The starting design is a helical minibinder of 94 residues directed at a Uma2 family endonuclease from Chloroflexota. All structures and binding effects described here are predicted by computation, with no experimental measurement behind them.

Starting design: MSLLEYVKEVFGLNEEQLKIVKQIVEKVDKRYDELKKNPNMTYEEMVEQLEDEVYDWLKDALKKLGVKKRDKFLRRAAEFAAESRVYDRWEASQ

Target: MVDTLTTQMTAAEFFELPETNQPTQLIDGELIVAASPIPYHQELSGNFFIGVKGIIPNGKVYFSPLDLYLDDANVPQPDLIWVAADGRCLITPKRFEGPPELIIEILSPGTARVDKIRKYRLYERHGVSEYWIVNAEERYVEVFTLVDGRYSLYGVFDEETPLTSPRLGATLDLKAIFT

Folding the sequences together gives this model.
């Protein structure tokens, strides 16, 4: 059977690590070090930032690199977050703390399977209201929303089907995003 | 949320058509219990094996229903079903 994680690190220990240029996250007590994103991922992040910033009703949009403290075993680095003005996510001098109202993750061909489901369950149990999973290669977005503490698929959107977001109350044209 | 909700939304299945997919959910559970008995199989290998099997089961089921859909959604649905079930059961055993 699959063994449990062999290394368990706390968020406190994670924040004491030396600074690095490599993307790092703490997921279920496991330190995950990733390669730098490919240029298309950077381009998509920028396009999503511009698009989402133009439609948020309040608050601010941030993009990686950023540390999102969720609990003692979990400090993900989501690609983009929306921190609503009346939401539960706190902006501190060094990091973000608590669930943002929207998280956007842009997946590339090299993204590990475990990262996909671990983050999905992590954001779900912490109450992130809306979660977008972007498939960069196939050029579509899955939008999940919380219903009674569990994610439900709100819709799947692509360049032919403008993205609608219940939490933002707005539509985003994906043709401009997936150039 | 489950494979049933994903398949219903993505492939536009009605309740009668979903009965076939519900059988697949039961097969996923049974197959996971069989796979976890193999001490030489890693978590990742088990997920990959189950995803491939679910993909074939979904493809066959949708073909029987006359539903055509791009392969990318079939693969994604299978991936979601396999890993979410394996992870939930693995996490519960910690």

The binder's fourth helix supplies most of the interface. It runs from the target's strands, at Tyr140, Glu142 and Val156, to a positively charged helical patch carrying target Arg113, Lys116 and Arg121. The binder's first helix rests against target Leu153, while its third reaches target Arg113 and Val114.

## Mutant 1

Problem: What happens on changing the binder's Glu44 to Ser, in the third helix?

Solution: Predicted binding stays about level. Glu44 only grazes target Val114 and serine makes no lasting contact, so there seems little to lose in this pose. The starting design is retained.

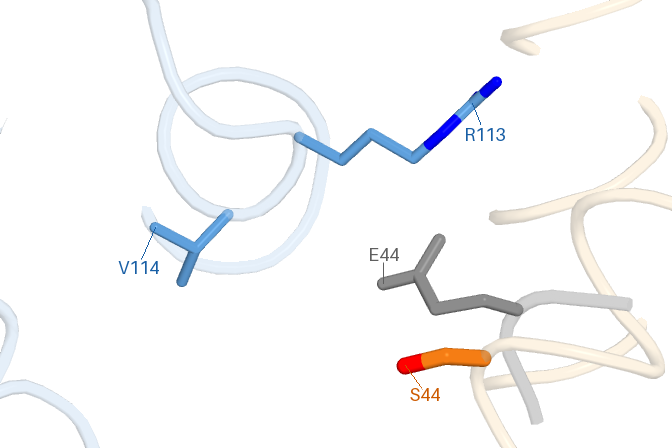
Glu44 to Ser near target Arg113 and Val114, with the old side chain gray, the new one orange and target residues blue. Throughout, dashed lines are the polar contacts of just the one model drawn; the text goes by what most predictions agree on, which may be fewer bonds.

## Mutant 2

Problem: How does Glu48 to Gln, a turn further along that helix, fare?

Solution: It is predicted to leave binding essentially unchanged and is not kept. Only a glancing contact with target Arg113 disappears.

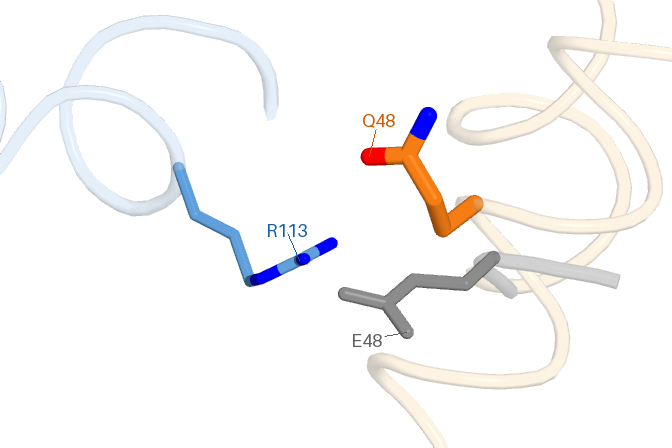
Glu48 to Gln beside target Arg113.

## Mutant 3

Problem: What follows from Glu9 to Pro in the first helix, with Phe73 to Asn in the fourth?

Solution: The pair is predicted to diminish binding and is dropped. Proline hardly reaches target Leu153, where Glu9 rested, and asparagine gives up most of the ring's packing against target Tyr140 and Val156. Lost nonpolar contact or proline's strain on a helix could be responsible.

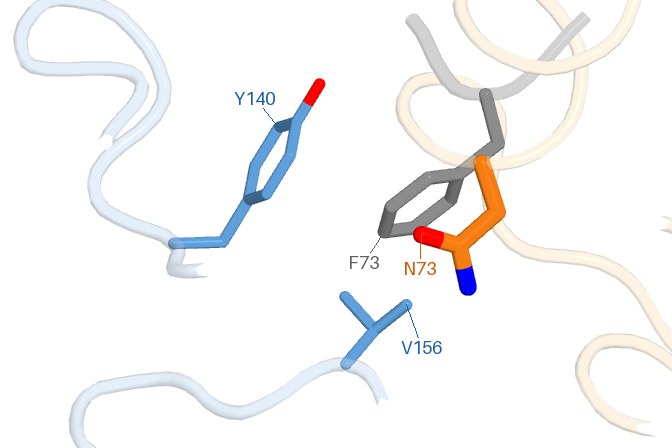
Phe73 to Asn with target Tyr140 and Val156.

## Mutant 4

Problem: What does Tyr87 to Lys do in the fourth helix?

Solution: Predicted binding diminishes, so tyrosine stays. Its ring lies against target Ile117, Arg118 and Arg121. In a shifted pose, lysine forms a salt bridge with target Glu124 but sits near target Arg121 and Arg150. Repulsion and lost packing probably outweigh the new bridge.

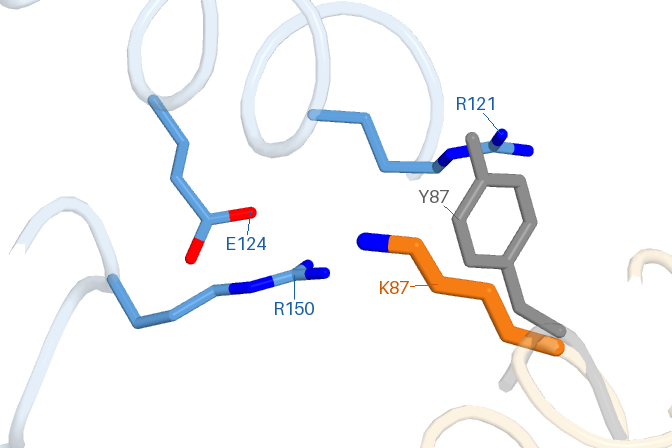
Tyr87 to Lys near target Arg121, Glu124 and Arg150, with the old binder overlaid on the new pose.

## Mutant 5

Problem: What if the fourth helix takes both Phe73 to Val and Asp88 to Tyr?

Solution: This is predicted to diminish binding sharply, and neither is kept. The changes remove the ring covering target Tyr140 and Val156 and the acid paired with target Arg121. Either loss could matter, but the mutant's placement is too uncertain to interpret.

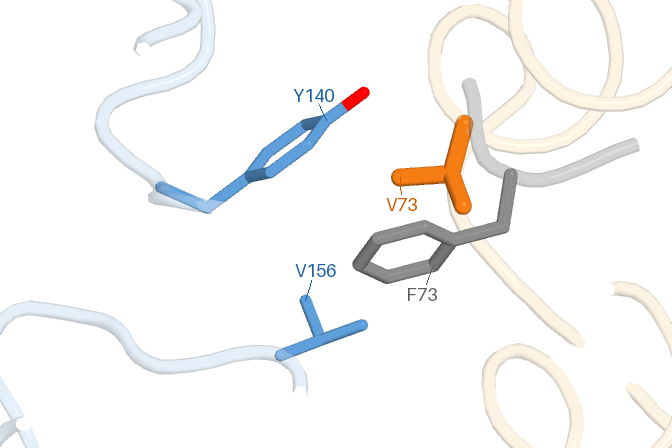
Phe73 to Val with target Tyr140 and Val156.

## Mutant 6

Problem: How do the fourth-helix neighbours Glu79 to Ile and Phe80 to Tyr fare together?

Solution: They are predicted to diminish binding, leaving the starting design in place. Glu79 bridges to target Arg113 and Lys116, which isoleucine cannot do, and Phe80 rests on target Tyr120. No reliable pose emerges, so lost charge pairing is only a possible cause.

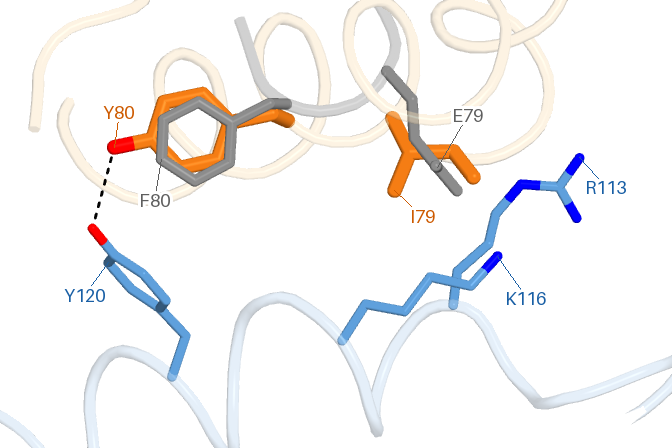
Glu79 to Ile and Phe80 to Tyr near target Arg113, Lys116 and Tyr120.

## Mutant 7

Problem: What is the effect of Glu9 to Val in the first helix?

Solution: Valine is predicted to boost binding, giving the best design so far. Both side chains lie against target Leu153, so the contacts alone do not explain the gain. A compact nonpolar group may simply suit the leucine better than a charged one.

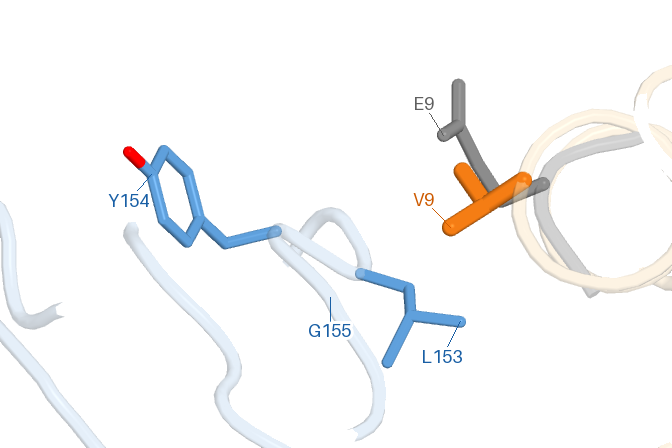
Glu9 to Val beside target Leu153, Tyr154 and Gly155.

## Mutant 8

Problem: With Val9 in place, what comes of Tyr6 to Arg in the first helix and Tyr43 to Leu in the third?

Solution: Together they are predicted to boost binding, and both carry forward. Arginine replaces a hydrogen bond to target Glu142 with a salt bridge and still touches target Leu153, while Leu43 lets go of target Val114. Among other shifts, binder Glu83 gains bridges to target Arg113 and Lys116. Better charge pairing is plausible, though neither change can be credited alone.

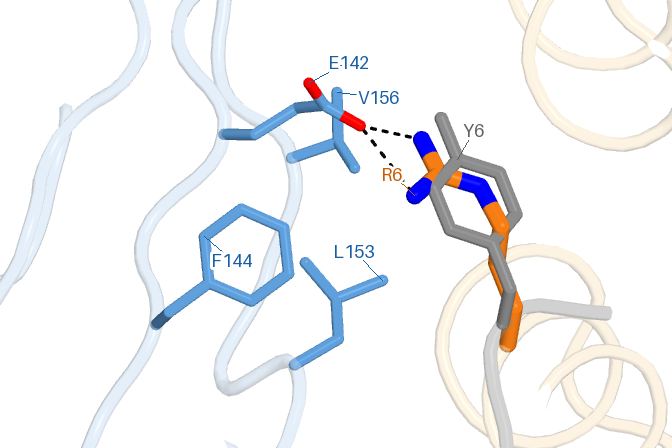
Tyr6 to Arg with target Glu142, Phe144, Leu153 and Val156.

## Mutant 9

Problem: How does the design respond to Ser84 to Thr in the fourth helix?

Solution: Little changes in predicted binding, and serine remains. Neither side chain holds a steady contact here, so the added methyl group apparently has little to offer.

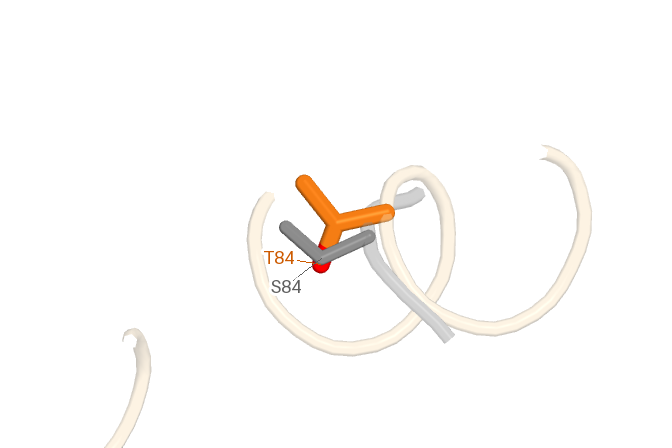
Ser84 to Thr, with no target residue near enough to draw.

## Mutant 10

Problem: What does Val9 to Tyr do in the first helix?

Solution: It is predicted to diminish binding greatly, so valine stays. Tyrosine keeps contact with target Leu153, extends to Gly155 and Val156, and hydrogen bonds to the latter's backbone. However, binder Arg70 loses its bridges to target Asp158 and Glu160, and binder Glu83 its bridge to target Arg113. The bulky ring may gain local contacts at the expense of the wider fit.

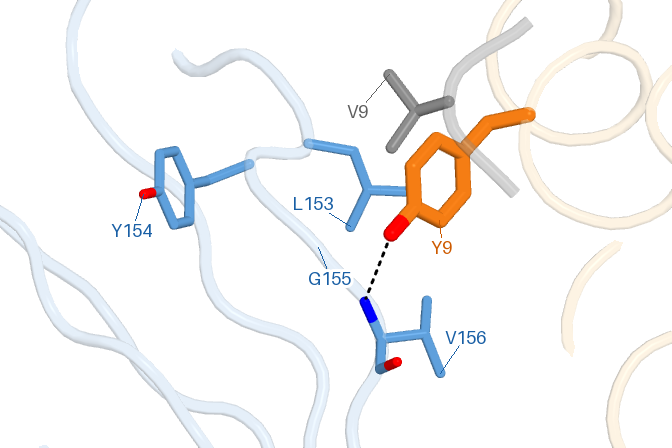
Val9 to Tyr along target Leu153 through Val156.

## Mutant 11

Problem: What results from Arg6 to Gly in the first helix plus Glu44 to Asp in the third?

Solution: Predicted binding diminishes steeply, and both are discarded. Glycine forfeits the bridge to target Glu142 and most contact with target Leu153. In the best design so far, Glu44 bridges to target Arg113, whereas the shorter aspartate only rests against it. Both losses may contribute.

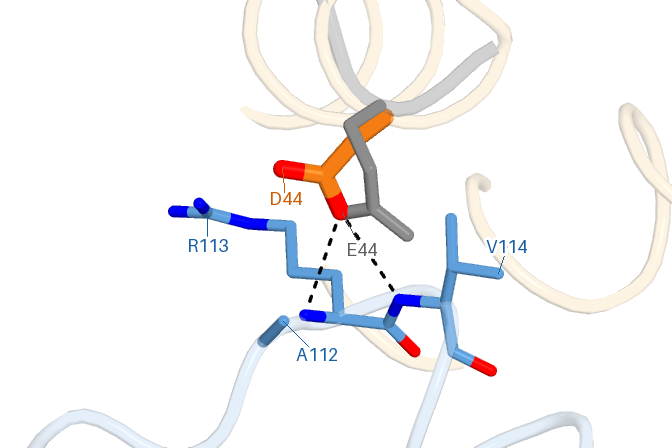
Glu44 to Asp near target Ala112, Arg113 and Val114, with the old binder overlaid on the new pose.

## Mutant 12

Problem: How does Glu83 to Gln, in the fourth helix, turn out?

Solution: The change is predicted to diminish binding severely and is not kept. Glutamine still touches target Arg113 but loses the bridges to it and Lys116, along with packing on target Ile117. Since the side chains are similar in size, this basic patch seems to prefer a negative charge.

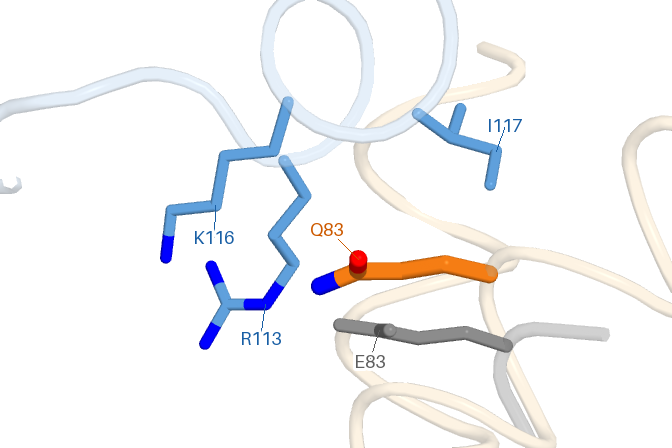
Glu83 to Gln with target Arg113, Lys116 and Ile117.

## Mutant 13

Problem: What happens with Glu91 to Lys, late in the fourth helix?

Solution: The charge reversal is predicted to boost binding and joins the best design so far. Local contacts do not explain this, since a bridge to target Arg121 gives way to a faint touch on target Asp28. The benefit may lie in the third helix, where binder Leu43 now meets target Val114, and binder Glu44 engages target Ala112 and the Arg113 backbone.

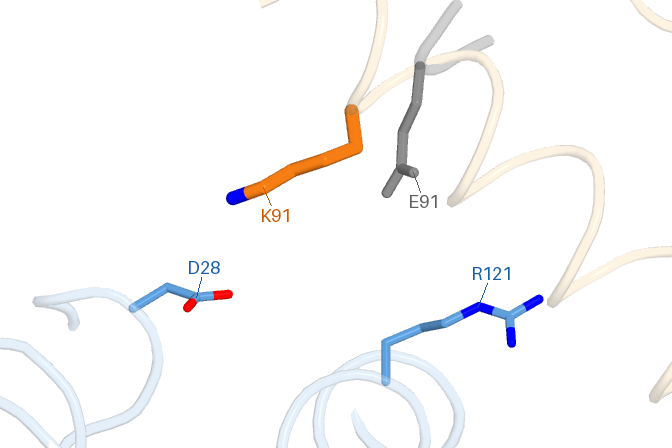
Glu91 to Lys near target Asp28 and Arg121.

## Mutant 14

Problem: What does Glu48 to Gln do in the third helix of this updated design?

Solution: This time it is predicted to diminish binding, so glutamate stays. Glu48 now leans on target Arg113 and forms a salt bridge, which glutamine reduces to a hydrogen bond. A change that was neutral in mutant 2 probably costs more once the residue is engaged.

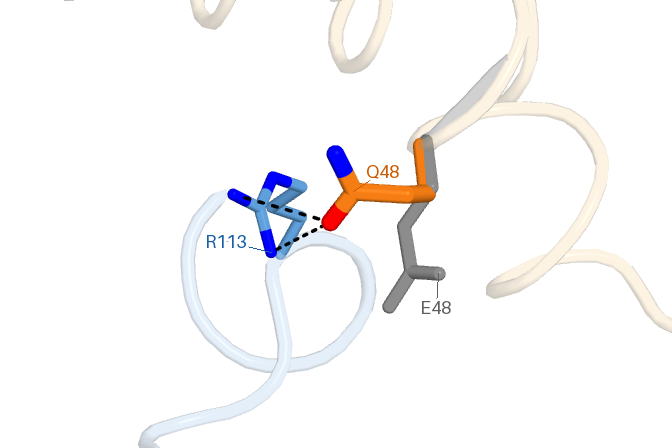
Glu48 to Gln next to target Arg113.

## Mutant 15

Problem: How does Arg6 to Leu in the first helix fare alongside Thr42 to Val in a loop?

Solution: Binding is predicted to diminish markedly, and neither carries forward. Leucine cannot pair with target Glu142 and scarcely reaches target Leu153. Binder position 42 has no stable contact either way, which points toward the lost arginine without proving it responsible.

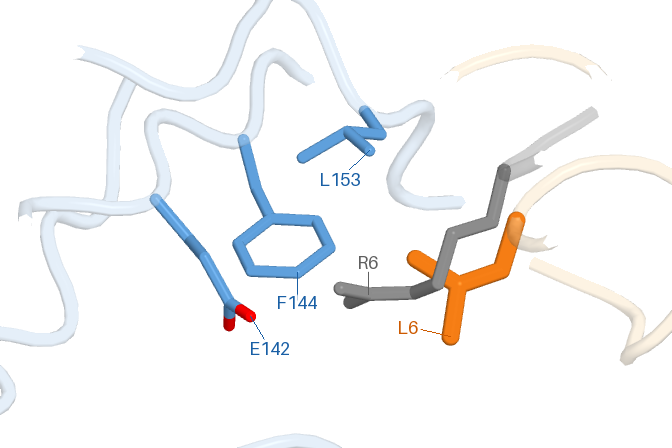
Arg6 to Leu with target Glu142, Phe144 and Leu153.

## Mutant 16

Problem: What follows from Glu44 to Ser in the third helix with Lys72 to Arg in the fourth?

Solution: The combination is predicted to diminish binding heavily and is set aside. Arginine preserves lysine's contacts with target Glu138 and Tyr140 and adds a bridge to target Asp158. Serine, however, surrenders Glu44's bridge to target Arg113, its backbone hydrogen bonds and nearly all its packing. That network, absent from the starting design, is the likelier source of the loss.

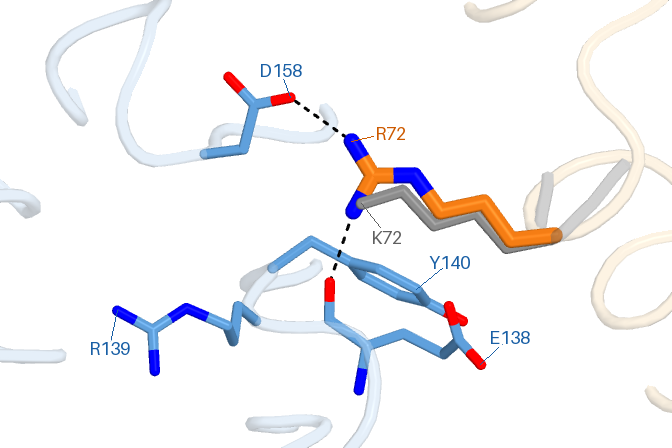
Lys72 to Arg with target Glu138, Arg139, Tyr140 and Asp158.

## Mutant 17

Problem: What about Glu44 to Gln on its own?

Solution: Glutamine is predicted to diminish binding, so Glu44 remains. Hydrogen bonds to the backbone of target Arg113 and Val114 survive, but the salt bridge and the packing on those residues do not. This suggests that the charge adds something beyond hydrogen bonding.

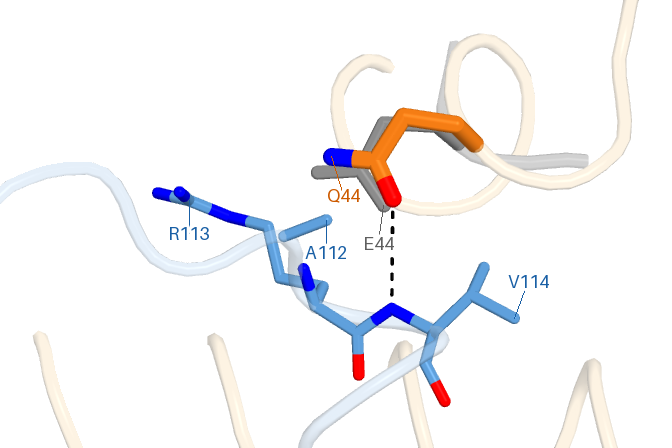
Glu44 to Gln with target Ala112, Arg113 and Val114.

## Mutant 18

Problem: What is the effect of Glu83 to Tyr in the fourth helix?

Solution: Predicted binding diminishes sharply, and the change is rejected. Glu83 now only rests on target Ile117, while tyrosine also reaches target Arg113 and Lys116. Meanwhile, binder Phe80 loses contact with target Phe144, and binder Tyr87 with target Arg121. The ring may unsettle its neighbours and, like glutamine, it removes an acid from a basic patch.

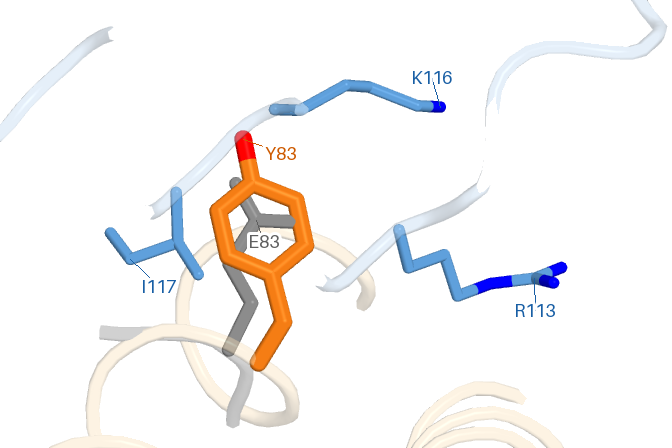
Glu83 to Tyr with target Arg113, Lys116 and Ile117.

## The resulting design

The best design overall combines Tyr6 to Arg, Glu9 to Val, Tyr43 to Leu and Glu91 to Lys. Together they are predicted to boost binding greatly over the start, with a confidently modelled interface.

Final design: MSLLERVKVVFGLNEEQLKIVKQIVEKVDKRYDELKKNPNMTLEEMVEQLEDEVYDWLKDALKKLGVKKRDKFLRRAAEFAAESRVYDRWKASQ

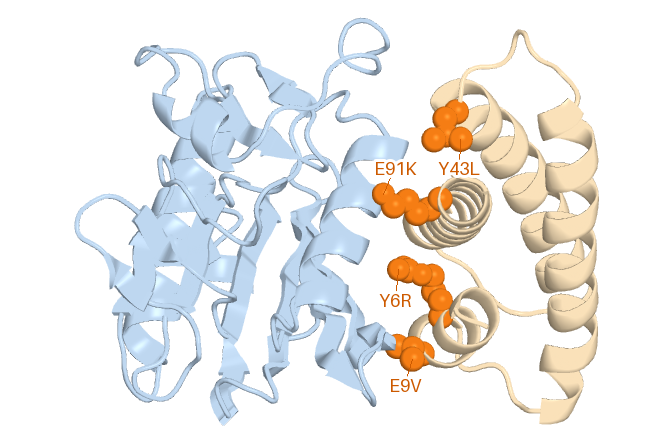
The final complex, with the target pale blue, the binder pale orange and side chains that differ from the start as orange spheres.

## What this target wants

The predictions favor acids facing the target's basic helix: binder Glu44, Glu48 and Glu51 pair with target Arg113, binder Glu79 with target Lys116, and binder Asp88 with target Arg121. Glutamate is also preferred at binder position 83, although it ends without a salt bridge. Position 91, at the binder's edge, is an exception where lysine does better.

Along the target's strands, the predictions favor binder Arg6 opposite target Glu142 and a compact nonpolar Val9 on target Leu153. Aromatic rings supply further packing, with binder Phe73 on target Tyr140 and Val156, binder Phe80 on target Tyr120 and Phe144, and binder Tyr87 on target Ile117, Arg118 and Arg121. Support for binder positions 6, 73, 79, 80 and 88 comes from paired changes, and for 51 from contacts alone.

The predictions argue against neutralizing the binder's engaged acids, placing tyrosine at its positions 9 or 83, or putting lysine at 87 among the target's arginines. Extra local contacts can accompany weaker predicted binding, so each change is best judged across the whole interface.